# Nanobody design review: a polyhydroxyalkanoic acid system protein

The target is a polyhydroxyalkanoic acid system protein from Gammaproteobacteria.

Target sequence: MAFRISLPGVTGALAGTGLHFLTAIQIESMSTIDIRSLHTLNHDAALIAADELAQDLAQKFAIDYGWDGDVIHFERPGVHGQIEVHDQRIEIRAHLGFLLIMLKPAIEQEIVRYLREHFGCDI

Starting nanobody (numbered sequentially, not by an antibody scheme): QVQLQESGGGLVQAGGSLRLSCAASGGTSRFSAMGWFRQAPGKEREFVAASDLNDDSTYYADSVRGRFTISRDNAKNTVYLEMNSLKPEDTAVYYCAAMLGGNWSPASERYYVFWGQGTQVTVSS

Predicted structure:
Amino acid sequence: MAFRISLPGVTGALAGTGLHFLTAIQIESMSTIDIRSLHTLNHDAALIAADELAQDLAQKFAIDYGWDGDVIHFERPGVHGQIEVHDQRIEIRAHLGFLLIMLKPAIEQEIVRYLREHFGCDI
Amino acid sequence: QVQLQESGGGLVQAGGSLRLSCAASGGTSRFSAMGWFRQAPGKEREFVAASDLNDDSTYYADSVRGRFTISRDNAKNTVYLEMNSLKPEDTAVYYCAAMLGGNWSPASERYYVFWGQGTQVTVSS
């Protein structure tokens, strides 16, 4: 159910001497994707849909992936992540290295769109 | 919704042959590989053979190389295991399994997401 909102475009809007500490915290928050939601698919359909999502992400963002049980693992330099497929929920977690933080909004947008359209998630 | 149905098992004398079939349905357009595993009584399940469904590359365990052949029927989503020169140590329940996408090792059962119920093969001495 919960959807984690990234902090897009705070650059330039937060000027000031006290911002140094907040900018460091915002950079750490911006490097992490953490999406967890209920889904309405049966387990086999969820596994198939998760593979379609993983393949789409792999092609669009040049990320390798592979299965280990009901978990998809993603790997490339600067990206570590996983999709956990459960009977009634799906959990997506990723950490993006500093040089790849600019990809985060695009990756999150694709994940949210796919979950909404194909998993029946209310996010 | 995904079903893998094995058939063709049975009793055969040593030196004989059997052909196993695995018919797949439900989401098969997403399968990247299909393979066969086997489990003898009291042993862990082990890899037998696999076929990459995109380029038809084949993989075999050393214990069956040269005796077993994996093939498939593109029109029917069916994978076959032709087993020749059977030995008593080939006696096992044979399972069909399927992978989805991504990077994998054909011999590692952890990468296979869907599994059939198994078919018994018994090789008498």
């Amino acid at each position: 159910m919960a959807f984690r909102i990234s902090l897009p475009g705070v650059t330039g809007a937060l000027a000031g001497t006290g911002l140094h500490f907040l900018t460091a915290i915002q950079i750490e928050s911006m490097s992490t994707i953490d999406i967890r939601s209920l889904h309405t698919l049966n387990h086999d359909a969820a596994l198939i849909a998760a593979d379609e999502l993983a393949q789409d992400l792999a092609q669009k963002f040049a990320i390798d992936y592979g299965w280990d049980g009901d978990v998809i693992h993603f790997e490339r330099p600067g990206v570590h992540g996983q999709i956990e497929v459960h009977d009634q929920r799906i959990e997506i977690r990723a950490h993006l290295g500093f040089l790849l933080i600019m990809l985060k909004p695009a990756i999150e947008q694709e994940i949210v769109r796919y979950l909404r359209e194909h998993f029946g998630c209310d996010i | 919704q995904v079903q893998l149905q094995e058939s063709g098992g049975g009793l055969v004398q040593a030196g004989g042959s059997l052909r196993l079939s695995c018919a797949a349905s439900g989401g098969t357009s997403r399968f990247s590989a299909m393979g066969w595993f086997r489990q003898a009584p009291g042993k862990e399940r082990e890899f037998v053979a696999a076929s990459d469904l995109n380029d038809d590359s084949t993989y075999y365990a050393d214990s069956v190389r040269g005796r077993f052949t994996i093939s498939r029927d593109n029109a029917k989503n069916t994978v076959y295991l032709e087993m020749n020169s059977l030995k008593p140590e080939d006696t096992a329940v044979y399972y069909c399994a399927a992978m989805l996408g991504g990077n994998w090792s054909p011999a590692s059962e952890r990468y296979y997401v869907f599994w059939g119920q198994g078919t018994q093969v018994t090789v008498s001495s």

All structures and binding changes described here are computational predictions, not laboratory measurements.

## 1. Gly26Asp + Gly102Arg + Val113Ile

In the starting nanobody, Gly26 in CDR1 grazed target Ile48. In CDR3, the Gly102 backbone hydrogen-bonded to target Tyr65, and Val113 rested against target Leu47 and Trp67. Predicted binding was much weaker, so the starting design remained the running best.

Asp26 found no steady partner, Arg102 only brushed target Gln55, and Ile113 lay against target Asp51 and Trp67. The pose shifted, and despite new contacts elsewhere, binder Arg30 lost its salt bridge to Asp51 and its hydrogen bond to Gln55. The loss could not be assigned to any one mutation.

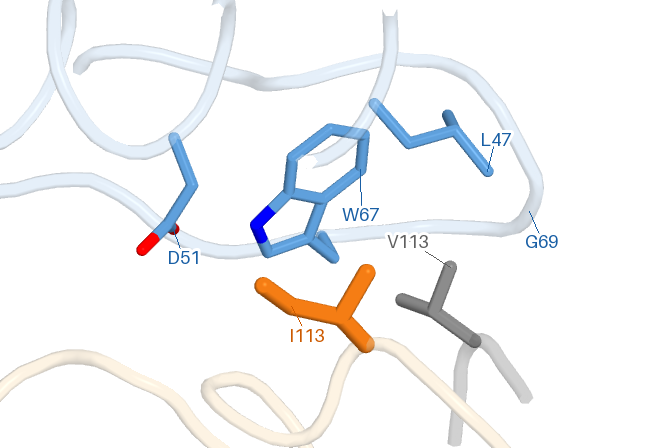
Val113Ile beside target Leu47, Asp51, Trp67 and Gly69, with the old side chain in gray, the new one in orange and target residues in blue. Dashes in these pictures mark polar contacts in a single prediction; the description keeps to bonds found in a majority of the models.

## 2. Val113Trp

This mutant changed only binder Val113, the CDR3 contact with target Leu47 and Trp67. It was expected to be a far weaker binder and was dropped.

No reliable binding pose emerged. Valine's compact side chain met both a helix residue and a strand residue of the target, and an indole ring was probably too large for that space.

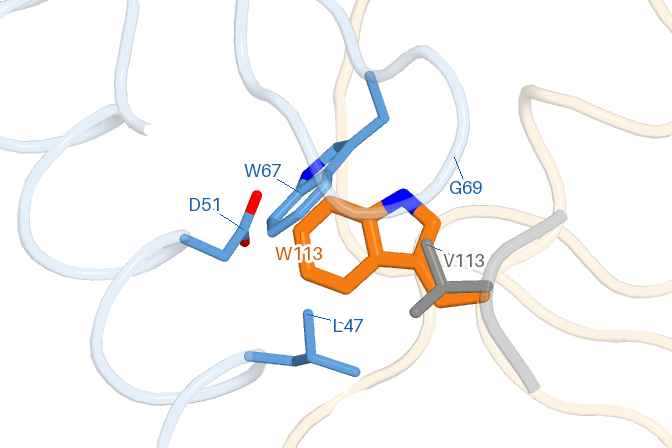
Val113Trp laid onto the earlier design's pose, with target Leu47, Asp51, Trp67 and Gly69.

## 3. Gly102Phe

Binder Gly102 reached target Tyr65 through a backbone hydrogen bond. Phenylalanine here was predicted to be severely damaging, and the running best stood.

The complex could not be modelled with confidence. Glycine allows a close approach and backbone angles that other residues disfavor, and CDR3 may have needed either to meet the target strand in this pose.

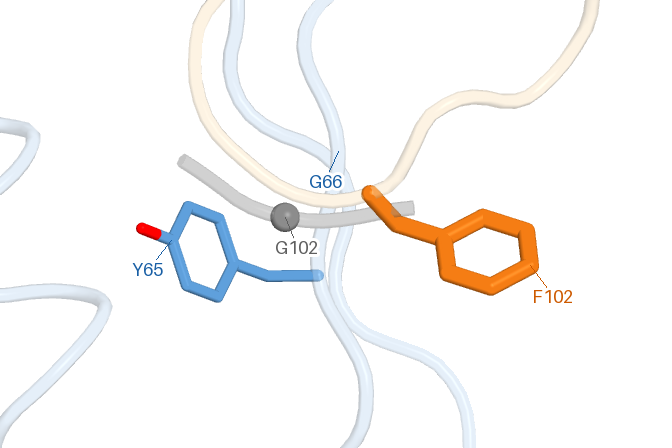
Gly102Phe near target Tyr65 and Gly66.

## 4. Gly102Ala

Alanine added just a methyl group to binder Gly102, the backbone partner of target Tyr65. The mutant was predicted to bind more weakly and was not kept.

Ala102 only skimmed target Tyr65, Gly66 and Trp67. Its hydrogen bond was gone, as was the backbone pairing of neighboring binder Asn103 with Tyr65. Even a small side chain apparently disturbed the fit of the loop against the strand.

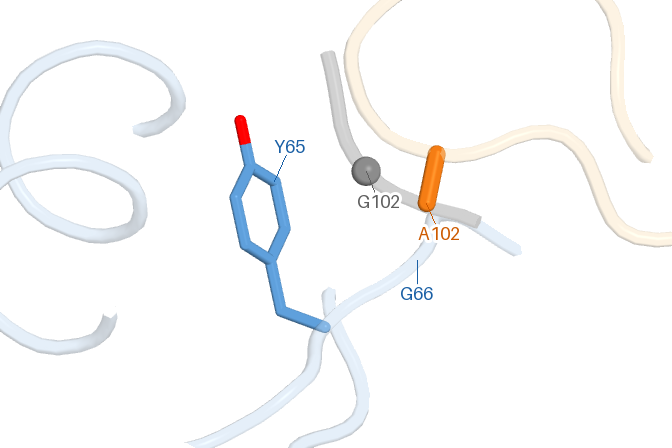
Gly102Ala near target Tyr65 and Gly66.

## 5. Gly27Gln

Binder Gly27, in CDR1, made only glancing contact with Ile48 on the target helix. Glutamine was predicted to boost binding, and this mutant became the running best.

Gln27 settled against Ile48. Its methylene groups probably covered hydrophobic surface that glycine had left open, while its polar tip could remain in solvent.

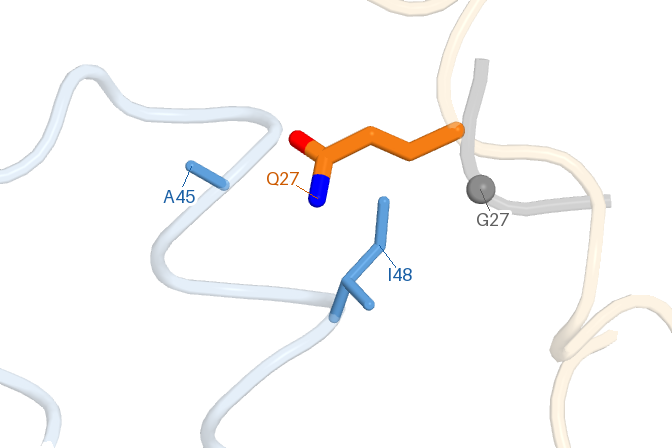
Gly27Gln near target Ala45 and Ile48.

## 6. Gly101Phe

The backbone of binder Gly101, in CDR3, hydrogen-bonded to Asp51 on the target helix. Predicted binding was far weaker with phenylalanine, and the mutation was discarded.

The model found no dependable pose. A bulky ring was probably incompatible with bringing this stretch of backbone close enough to reach Asp51.

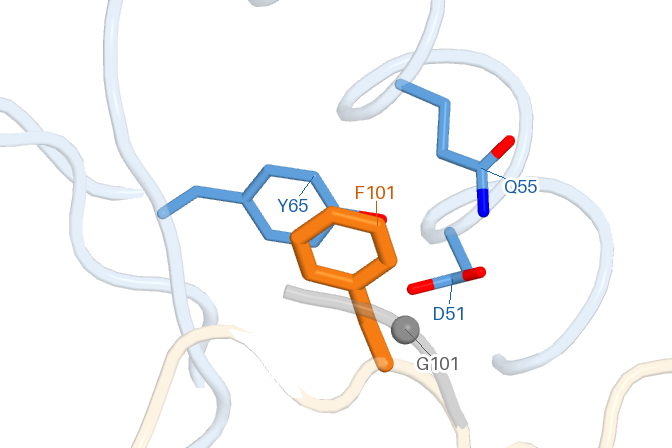
Gly101Phe near target Asp51, Gln55 and Tyr65.

## 7. Trp104Arg

Binder Trp104, in CDR3, had no consistent contact with the target. The arginine mutant was expected to be a stronger binder and became the running best, with Gln27 retained.

Arg104 lay against target Gly66 and hydrogen-bonded to the backbone of Trp67, while binder Tyr111 gained contact with target Asp68. Arginine's long, flexible side chain ends in hydrogen-bond donors, which probably let it reach a strand backbone that tryptophan had left unused.

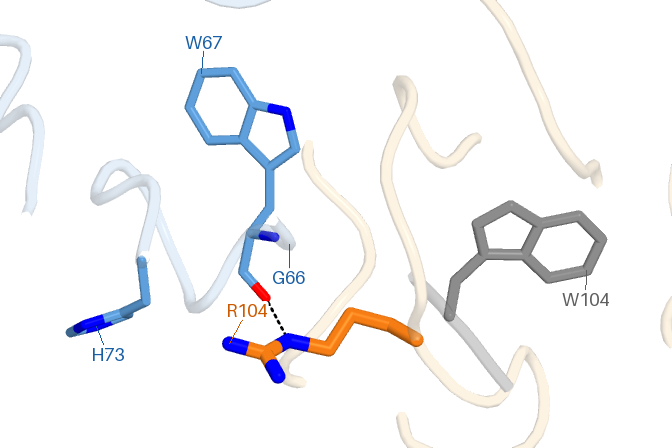
Trp104Arg near target Gly66, Trp67 and His73.

## 8. Arg110Ser

Binder Arg110, in CDR3, formed a salt bridge with target Asp68 and a backbone-to-backbone hydrogen bond with Gly69. Serine was predicted to be tolerated, with essentially no change in binding, so the running best kept its arginine.

Ser110 preserved the bond to Gly69 without the salt bridge. That ion pair apparently contributed little, as is common when water competes for both charges.

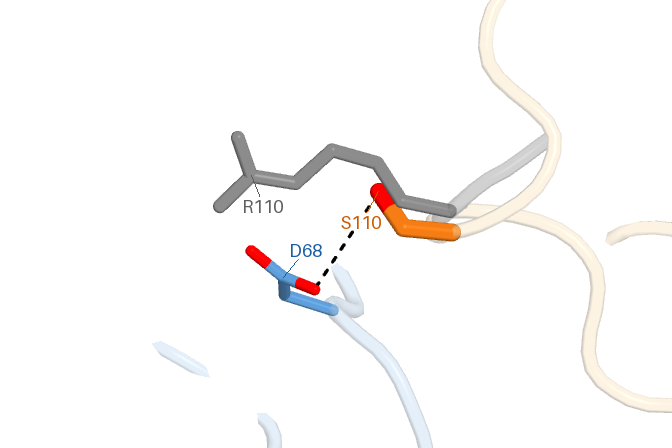
Arg110Ser near target Asp68.

## 9. Asp56Gly + Ser108Val + Arg110Ser

Neither binder Asp56 in CDR2 nor Ser108 in CDR3 touched the target steadily, whereas Arg110 engaged target Asp68 and Gly69. The combination was predicted to be advantageous, and all three mutations entered the running best.

Gly56 and Val108 also made no lasting contact. Ser110 kept the backbone bond to Gly69 and now hydrogen-bonded to Asp68. Because Arg110Ser alone had been neutral, the gain probably involved one or both of the other mutations, but the contacts did not explain how.

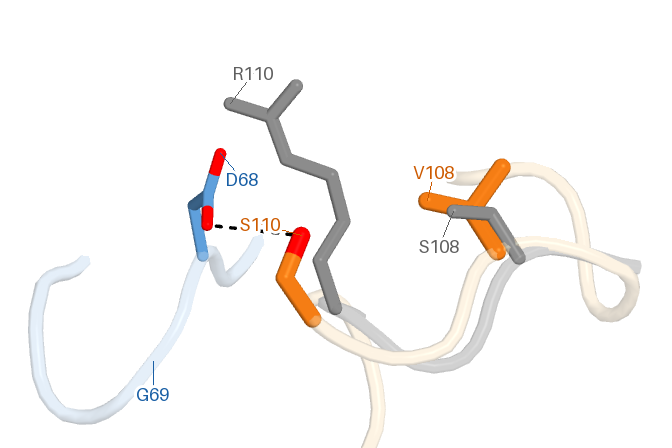
Arg110Ser and Ser108Val, with target Asp68 and Gly69.

## 10. Asn103Ser

Binder Asn103, in CDR3, paired its backbone with that of target Tyr65. Predicted binding was about the same with serine, and the running best was unchanged.

Ser103 made the same hydrogen bond. Since the interaction ran through the main chain, either small polar side chain seemed able to support it.

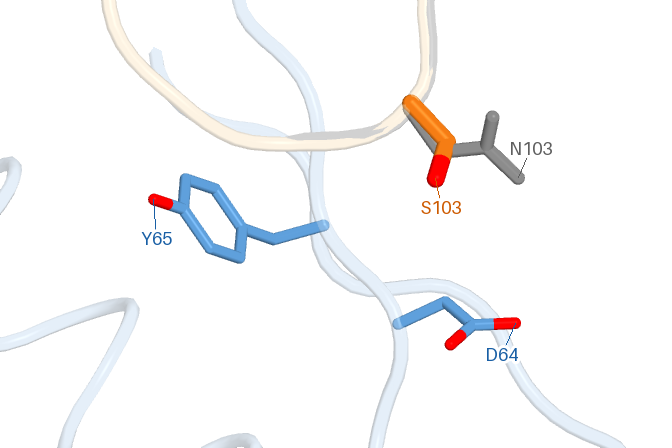
Asn103Ser near target Asp64 and Tyr65.

## 11. Leu100Phe

Binder Leu100, in CDR3, nestled against target Leu47, Asp51 and Trp67. The phenylalanine mutant was predicted to bind much more weakly and was set aside.

Phe100 kept those partners and added Ile48, but hydrogen bonds were lost from binder Gly101 to target Asp51, Gly102 to Tyr65, and Arg104 to Trp67. The larger ring probably displaced the adjoining loop, at a cost that extra hydrophobic contact could not repay.

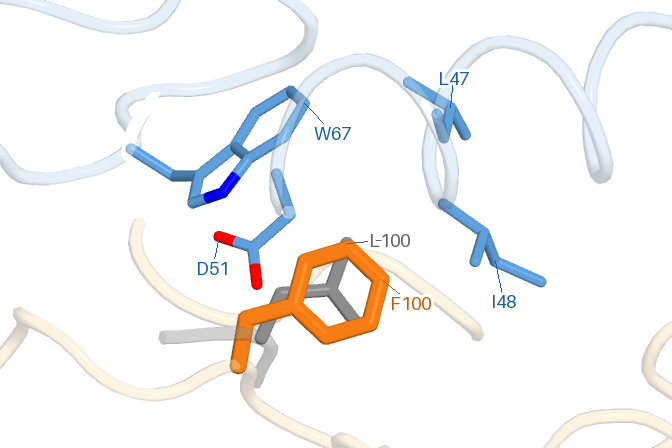
Leu100Phe among target Leu47, Ile48, Asp51 and Trp67.

## 12. Gly101Phe

This mutation was repeated on the newer running best, where the binder Gly101 backbone still bonded to target Asp51. It was predicted to diminish binding sharply and was again dropped.

This time a pose was obtained, with Phe101 against target Tyr65 and no bond to Asp51. Binder Leu100 lost target Leu47, and Gly102 and Arg104 lost their hydrogen bonds to the strand. This supported the inference that a ring here disrupted the surrounding loop.

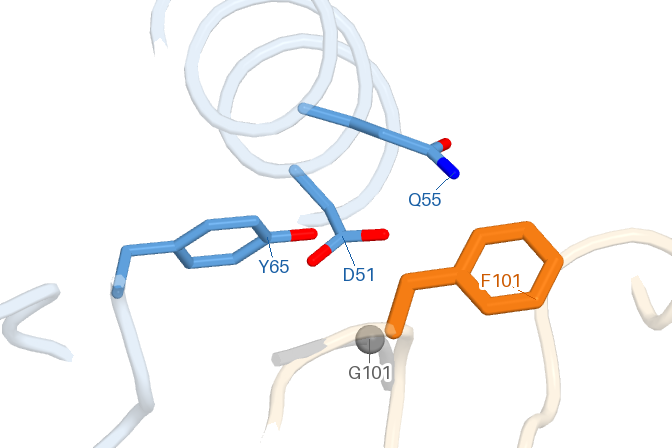
Gly101Phe with target Asp51, Gln55 and Tyr65.

## 13. Met99Ala + Ser110Arg + Val113Ile

In the binder's CDR3, Met99 had no steady target contact, Ser110 bonded to target Asp68 and Gly69, and Val113 touched target Leu47 and Trp67. The mutant was expected to be a weaker binder, leaving the running best in place.

Ala99 stayed out of contact and Ile113 kept valine's partners, but the pose moved. Arg110 now formed a salt bridge with target Asp64 and contacted Tyr65 through Trp67. Binder Arg30 traded its salt bridge with target Asp51 for one with Glu52, and Leu100 lost Leu47. Arginine at 110 had suited the original pose, so suspicion fell on the other mutations, though neither was tested alone.

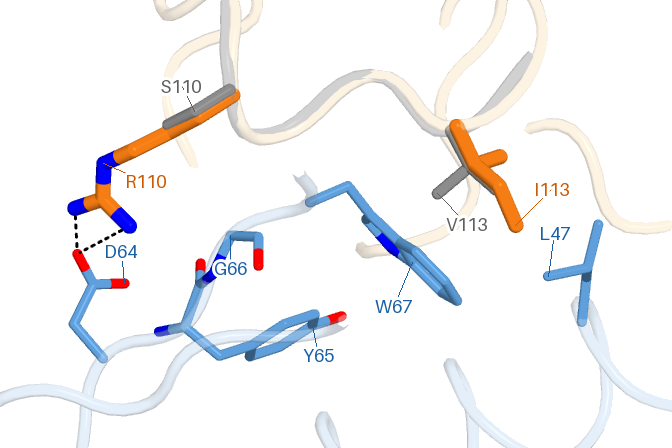
Ser110Arg and Val113Ile, with the old binder laid onto the new pose, beside target Leu47, Asp64, Tyr65, Gly66 and Trp67.

## 14. Gly102Ser + Arg104Ser + Val108Glu

Binder Gly102 bonded to target Tyr65, Arg104 engaged target Gly66 and Trp67, and Val108 had no stable contact. Together the mutations were predicted to be highly damaging, and none was kept.

Ser102 merely grazed Tyr65, while Ser104 and Glu108 had no steady partners. Binder Asn103 lost its backbone pairing with Tyr65, and Leu100 lost target Leu47. The resemblance to Gly102Ala suggested a role for position 102, although the other mutations may have contributed.

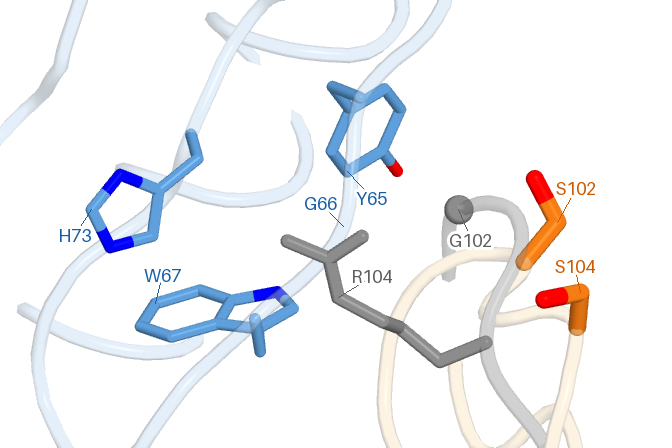
Arg104Ser and Gly102Ser near target Tyr65, Gly66, Trp67 and His73.

## 15. Arg104Glu

This mutation reversed the charge of binder Arg104, which touched target Gly66 and bonded to the Trp67 backbone. Predicted binding hardly changed, and the running best retained arginine.

Glu104 made no consistent contact, and binder Gly102 and Asn103 lost their bonds to target Tyr65. However, Asn103 took over the contacts with Gly66 and the Trp67 backbone, which may have compensated. A positive charge at 104 thus appeared dispensable, and some of the earlier gain may have come from removing tryptophan.

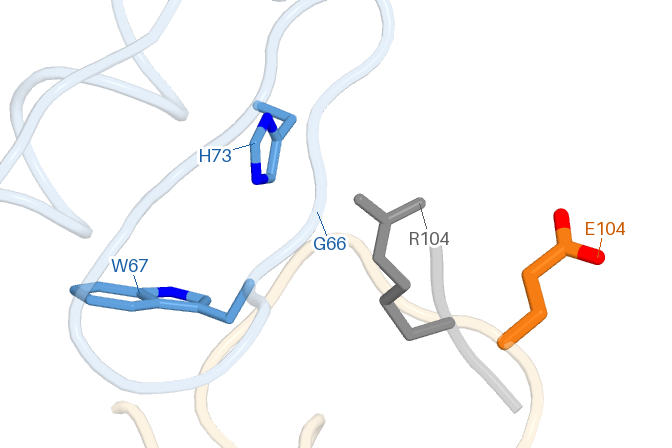
Arg104Glu near target Gly66, Trp67 and His73.

## 16. Gln27Leu + Leu100Ile + Gly102Lys

Binder Gln27 touched target Ile48, Leu100 lay against target Leu47, Asp51 and Trp67, and Gly102 bonded to target Tyr65. The combination was predicted to be tolerated without improving binding, so it was not adopted.

The pose shifted. Leu27 spread across target Asp44, Ala45 and Ile48, Ile100 met Ile48 and Asp51, and the Lys102 backbone bonded to Gln55. Binder Arg30 switched its salt bridge from target Asp51 to Glu52, and Arg104 formed one with Asp64. This different arrangement may have offset the loss of glycine at 102, but no mutation could be credited individually.

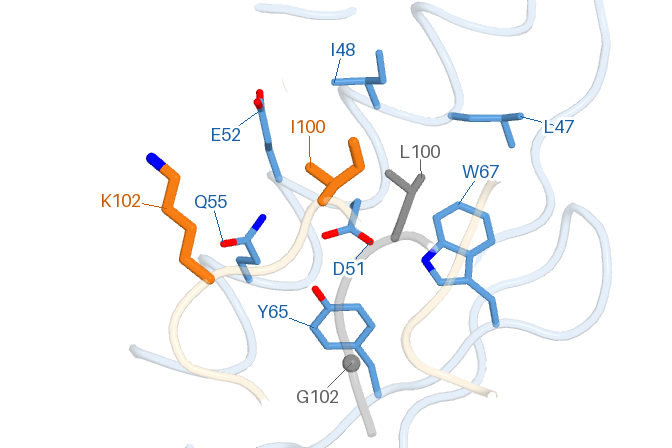
Leu100Ile and Gly102Lys with target Leu47, Ile48, Asp51, Glu52, Gln55, Tyr65 and Trp67.

## The overall best design

The best design was mutant 9, carrying Gly27Gln + Asp56Gly + Trp104Arg + Ser108Val + Arg110Ser. It was predicted to bind far more tightly than the starting nanobody, with a confidently modelled interface.

Final nanobody: QVQLQESGGGLVQAGGSLRLSCAASGQTSRFSAMGWFRQAPGKEREFVAASDLNDGSTYYADSVRGRFTISRDNAKNTVYLEMNSLKPEDTAVYYCAAMLGGNRSPAVESYYVFWGQGTQVTVSS

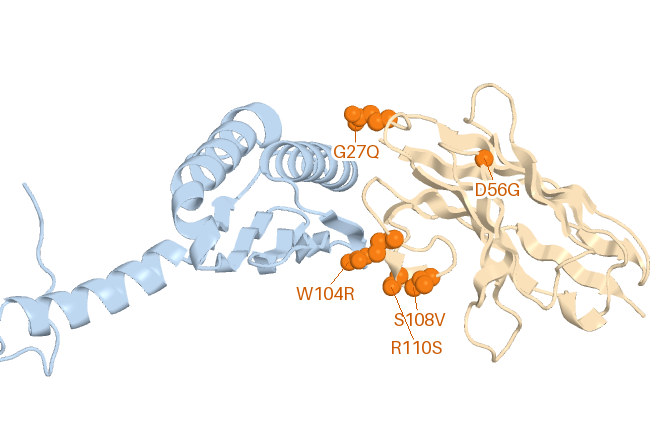
The whole final complex, with the target in pale blue, the binder in pale orange and side chains that differ from the start as orange spheres.

## What this target wants from a binder

The predictions favored a binder spanning the target's helix, from Asp44 to Glu52, and its strand and adjoining loop, from Tyr65 to Gly69. Medium-sized aliphatic side chains at binder Leu100 and Val113 suited target Leu47 and Trp67. Along the helix, binder Phe114 covered Asp44, Leu47 and Ile48, the Val2 backbone bonded to Asp44, and Arg30 paired with Asp51, although none of these binder residues was varied. Glutamine at binder position 27 was favored over glycine for covering Ile48.

Backbone hydrogen bonds carried much of the remaining modelled interface, and glycine was favored at binder positions 101 and 102. Every replacement at 102 lost the bond to target Tyr65, and predicted binding held up only in a combined mutant with a shifted pose. Other positions were more permissive: asparagine or serine served at 103, and arginine or serine at 110. At 104, arginine was favored over tryptophan, with glutamate about as good. Gly56 and Val108 were favored only as part of a combination.

The predictions argued most clearly against large aromatic residues at binder positions 100, 101, 102 and 113. Isoleucine at 113 was also suspect, though it appeared only alongside other mutations. Added contact was favored where it left the existing CDR3 hydrogen bonds intact.